Reshaping a minibinder against a DUF4440 protein

Our target was a DUF4440 domain-containing protein from Bacteroidota, or possibly one domain of it. The site was a patch of strands and loops, rich in proline and methionine, with some charged side chains among them.

The target sequence was: MKKLLIALLLILTTSFAQNEASSQELELESLNAYLLTEYALNKNTKPLNDIATEDFVLINAPGMLENKKQAIDGVVNLDISDVTITVDKVITTEHIGIVIGVLDMKGTIMKRPVPGKIRFSSTFIKVDGKWRLKARTMTPMRMN

We began with this helical minibinder of 63 residues: DIETLYWYAYFWYMENPDDDDAREIFYAFRYAYNNLDEDEKEEALEDIDPDLLEALLAYAASR

Every structure and binding effect here came from computation, and none was measured. Each step edited the best design so far, which we called the template, and was compared with it.

We opened with F11Y+Y33S. The binder's Phe11, in helix 1, lay against the target's Ile109, Met110, Arg112 and Pro115, while Tyr33, in helix 2, met the target's Met64. Predicted binding suffered badly, and the binder could no longer be placed reliably. A hydroxyl added to a greasy contact and the loss of a ring were both plausible causes.

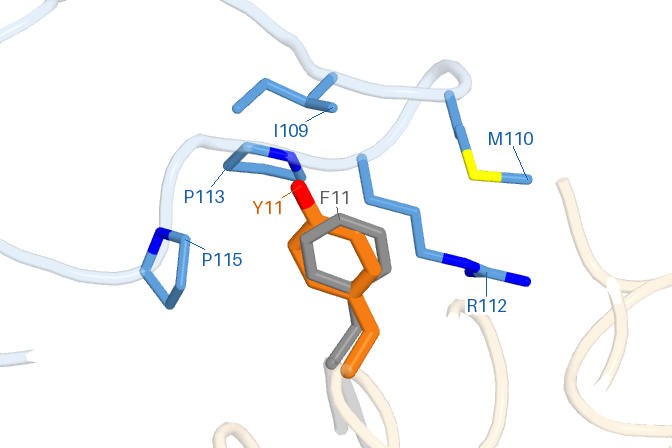
F11Y beside the target's Ile109, Met110, Arg112 and Pro115, with the old side chain gray, the new one orange and target residues blue. Dashes in these pictures mark polar contacts in a single prediction; the text goes by what most predictions agree on, which may be fewer bonds.

Next came Y10F+M14Q, both in helix 1. The binder's Tyr10 touched the target's Ala61, Pro62, Pro115, Pro140 and Met143. Its Met14 touched Pro115, Arg142 and Met143, and made a backbone hydrogen bond to Arg142. The modelled effect was reduced engagement. Phe10 lost Pro115 and Met143, while Gln14 kept only Pro115 and the backbone bond. Thinner nonpolar packing probably explained the decline.

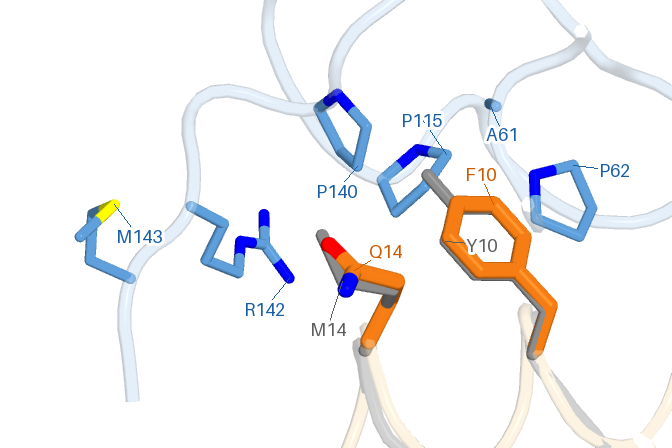
Y10F+M14Q with the target's Ala61, Pro62, Pro115, Pro140, Arg142 and Met143.

In F11Y+E15N, the change at Phe11 was paired with one at the binder's Glu15, which formed a salt bridge with the target's Arg112. From what the model said, this greatly diminished binding. Tyr11 lost Met110 and Asn15 found no lasting partner, although the binder's Ala60 gained a backbone hydrogen bond to Arg112. Both large setbacks so far included Tyr11, which made it a suspect without isolating it.

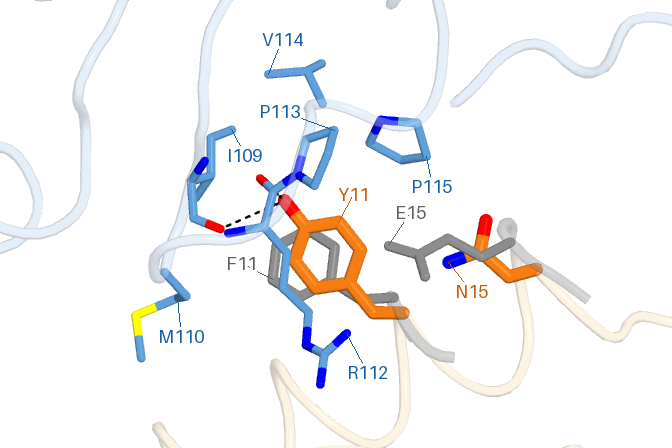
F11Y+E15N with the target's loop region around Ile109, Met110, Arg112 and Pro115.

W7S changed a tryptophan in helix 1 that spread across the target's Asn60, Pro62, Met64 and Met110. In the prediction, it underperformed the template. Ser7 reached only Met110. The broad indole ring had spanned separate stretches of the target chain, a job for which serine was probably too small.

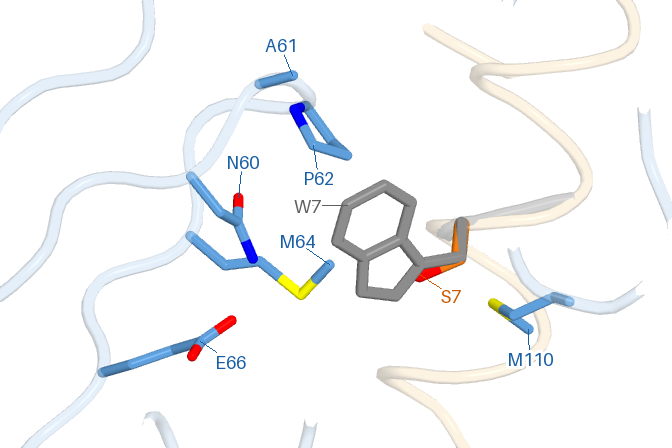
W7S with the target's Asn60, Pro62, Met64 and Met110.

We then tried E3I+Y10M. The binder's Glu3, near the start of helix 1, rested on the target's Met64, and Tyr10 sat among the prolines. For this pair, computed binding fell sharply and no dependable bound arrangement emerged. Flat aromatic rings stack well on proline, so flexible methionine may have been a poor substitute, though Ile3 could also have contributed.

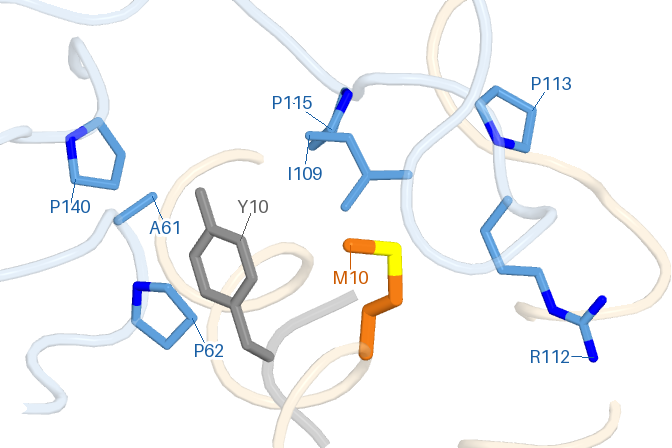
Y10M with the target's Ala61, Pro62, Pro115 and Pro140.

Y10L+Y33L put leucine in place of the binder's tyrosines at the proline patch and at the target's Met64. Predicted engagement was far below the template's, and the binder's placement became uncertain. Hydrophobicity alone seemed insufficient at one or both positions.

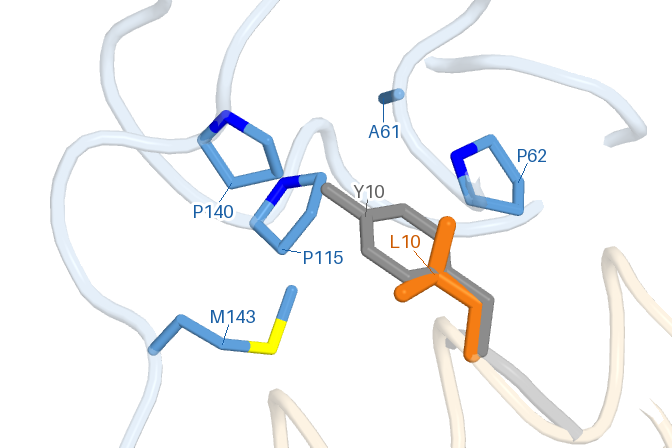
Y10L on superimposed designs, with the target's Ala61, Pro62, Pro115, Pro140 and Met143.

Y6F removed a single hydroxyl from helix 1. The binder's Tyr6 lay on the target's Pro62 and Met64 and hydrogen-bonded to the backbone of Pro62. The model suggested weaker binding. Phe6 kept the packing but lost the bond. Farther away, the target's Arg112 lost its contact with Tyr8, its salt bridge with Glu15 and a hydrogen bond from Tyr59. The hydroxyl may therefore have helped position the whole helix.

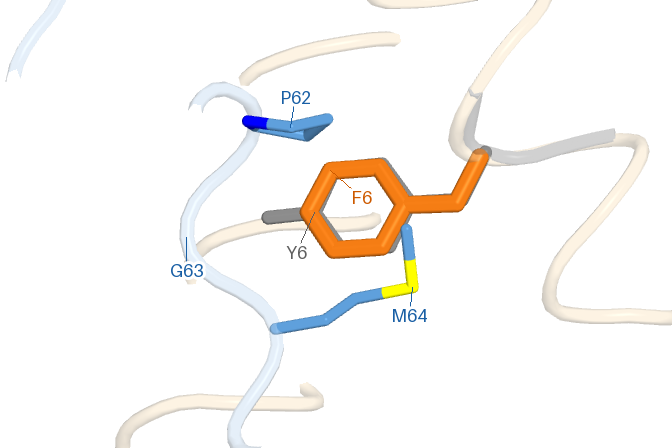
Y6F with the target's Pro62, Gly63 and Met64.

With Y33M, we changed only the binder's tyrosine in helix 2 that leaned on the target's Met64. Its predicted standing was far behind the template. Yet Met33 still touched Met64, so the contacts did not explain the size of the drop.

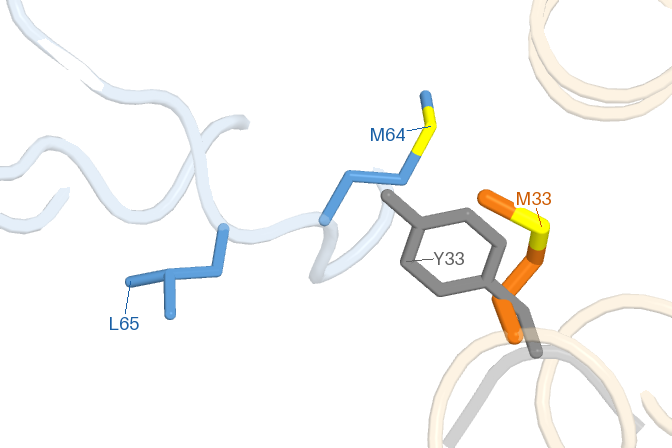
Y33M with the target's Met64 and Leu65.

E15D+Y59F altered two partners of the target's Arg112. The binder's Glu15 supplied the salt bridge, while Tyr59, in helix 4, lay against the arginine and hydrogen-bonded to it through side chain and backbone. Here, predicted binding suffered. Asp15 made no stable contact, probably being too short, and Phe59 kept only the packing and backbone bond.

The interface also shifted. The binder's Trp7 traded Asn60 for Ile109, Tyr8 left Met110, Asn34 bonded to the backbone of Gly63, and Glu3 approached the similarly charged Glu66. The broken salt bridge was a likely cost, but not the only candidate.

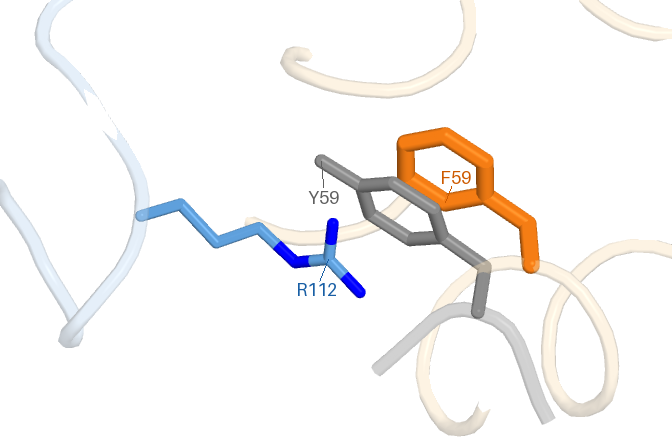
Y59F with the target's Arg112.

W7L+Y59F combined the same change beside the target's Arg112 with leucine in place of the binder's wide-reaching Trp7. Computed engagement was lower than the template's. Leu7 held Met64 and Met110 but lost Asn60 and Pro62. Phe59 lay on Arg112 without hydrogen bonds, and Tyr10 slipped off Pro140. As with serine, a smaller residue at position 7 seemed unable to cover the surface.

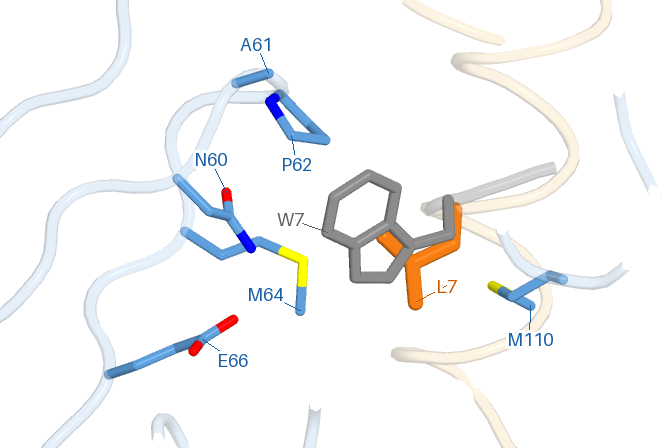
W7L with the target's Asn60, Pro62, Met64 and Met110.

R63A changed the binder's terminal residue, an arginine that lay against the target's Lys111, positive charge beside positive charge. According to the model, this likely enhanced binding, and the design became our template. Ala63 only grazed Met110, Lys111 and Arg112. Since it added so little contact, the gain probably came from relieving repulsion.

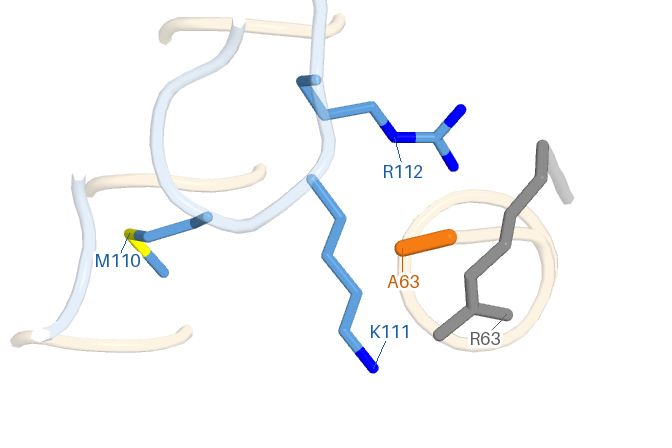
R63A on superimposed designs, with the target's Met110, Lys111 and Arg112.

On that template we made S62P, where the binder's Ser62, at the end of helix 4, hydrogen-bonded to the target's Arg112. It was predicted to underperform by a wide margin, with no convincing complex. Proline has neither a hydroxyl nor a backbone amide hydrogen, so it may have both removed the bond and distorted the helix end.

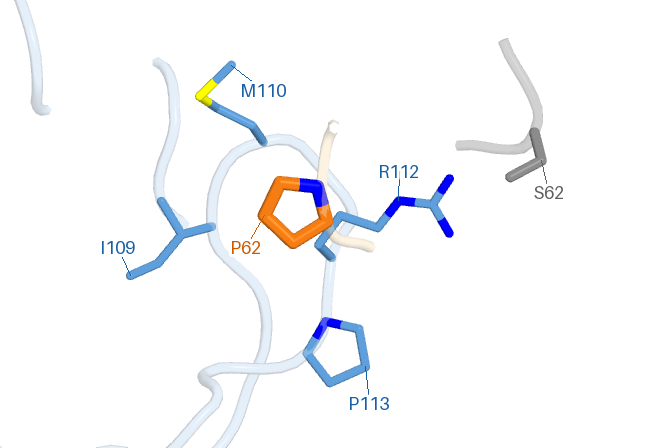
S62P on superimposed designs, with the target's Ile109, Met110, Arg112 and Pro113.

Y10R returned to the binder's Tyr10, which in this template touched the target's Ala61, Pro62, Pro115 and Pro140. Modelled binding suffered severely, and the binder found no reliable position. This edit came alone, so the loss belonged to position 10. A flexible, charged side chain presumably fitted poorly where a ring had met nonpolar surface.

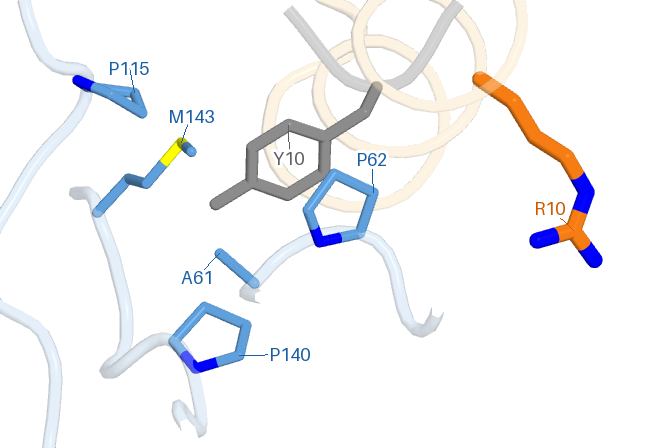
Y10R with the target's Ala61, Pro62, Pro115, Pro140 and Met143.

Y33N+Y59F replaced the binder's tyrosines at the target's Met64 and Arg112. Predicted engagement improved, and both edits were carried into the template. Asn33 still touched Met64 and added a hydrogen bond to the backbone of Gly63. Phe59 stayed against Arg112 but gave up its hydrogen bonds. The amide's new bond, which methionine had not made, was an attractive explanation, although neither edit was tested alone. Evidently Y59F, present in two earlier setbacks, could also belong to an improved design.

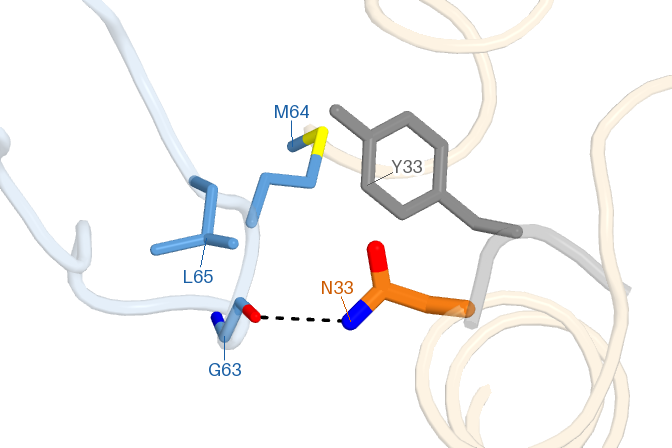
Y33N with the target's Gly63, Met64 and Leu65.

Then came E3S+Y10F, changing the binder's Glu3 on the target's Met64 and Tyr10 on the proline patch. By the model's account, binding was about the same, so we kept the template. Ser3 only brushed Met64, while Phe10 retained Ala61, Pro62, Pro115 and Pro140. The ring thus seemed to matter more than its hydroxyl. That cast suspicion on M14Q in the earlier pairing with Y10F, though the template had since changed.

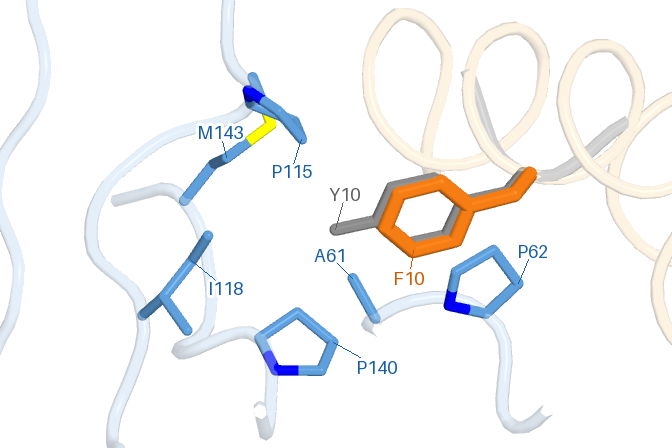
Y10F with the target's Ala61, Pro62, Pro115, Pro140 and Met143.

Y27K changed a binder tyrosine in helix 2 that only skimmed the target's Met143. In the prediction it roughly matched the template, and it was not carried forward. Lys27 made no persistent contact with the target. At this edge of the interface, there was probably little to lose.

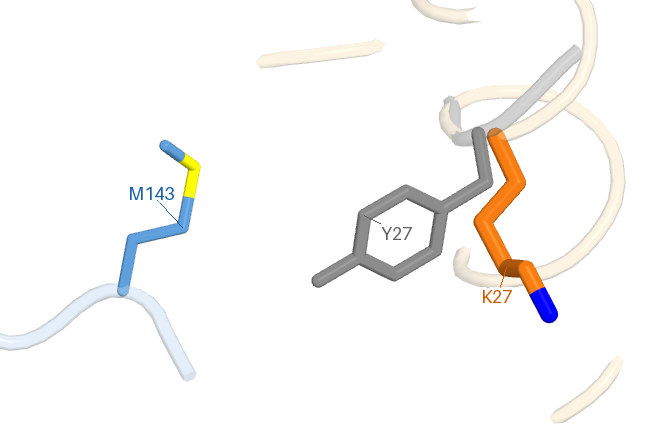
Y27K with the target's Met143.

In Y8F+Y10G, both edits fell in helix 1. The binder's Tyr8 lay against the target's Met110 and Arg112 and hydrogen-bonded to the backbone of Met110, while Tyr10 covered the prolines. Predicted binding suffered heavily, leaving no trustworthy complex. Glycine removed the ring and may have loosened the helix, but the missing hydroxyl at position 8 could have added to the damage.

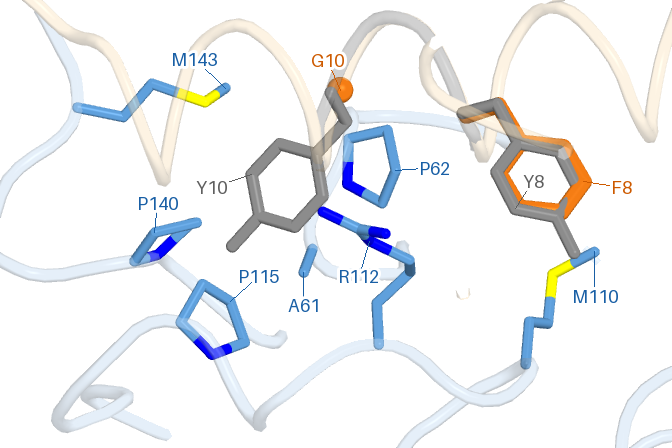
Y8F+Y10G with the target's Pro62, Met110, Arg112, Pro115 and Pro140.

The best design overall carried Y33N+Y59F+R63A. It was predicted to bind better than the starting design, and its interface was modelled with confidence.

Its sequence was: DIETLYWYAYFWYMENPDDDDAREIFYAFRYANNNLDEDEKEEALEDIDPDLLEALLAFAASA

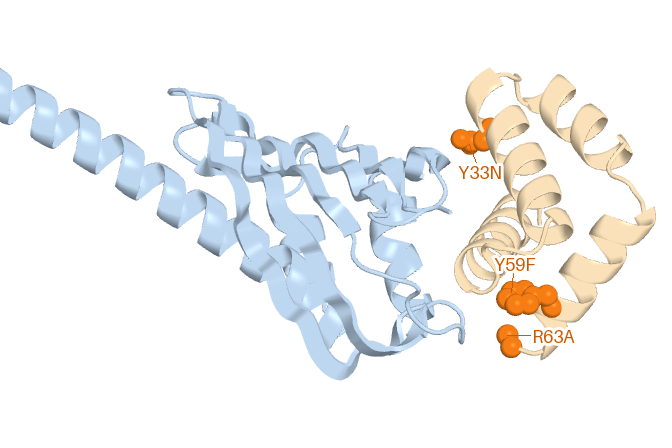
The whole final complex, with the target pale blue, the binder pale orange and side chains that differ from the start as orange spheres.

So what did this target want from a binder? Above all, the predictions favored an aromatic face on helix 1. Tyr6 offered a hydroxyl to the backbone of the target's Pro62, and Trp7 supplied the breadth to span Asn60, Pro62, Met64 and Met110. Position 10 did best with tyrosine or phenylalanine against the prolines. The evidence for keeping Tyr8, Phe11 and Met14 on the target's Met110 and Pro115 region came only from paired edits, as did the case for Glu15, an acid long enough to reach Arg112.

Around that core, the predictions favored Asn33 bonding to the backbone of the target's Gly63, together with Phe59 against Arg112, and a small, uncharged residue at position 63 beside Lys111. Binder positions 3 and 27 appeared more forgiving. The things to avoid were a nonaromatic residue at position 10, a smaller one at 7, loss of the hydroxyl at 6, methionine at 33, proline at 62 and a positive charge facing the target's Lys111.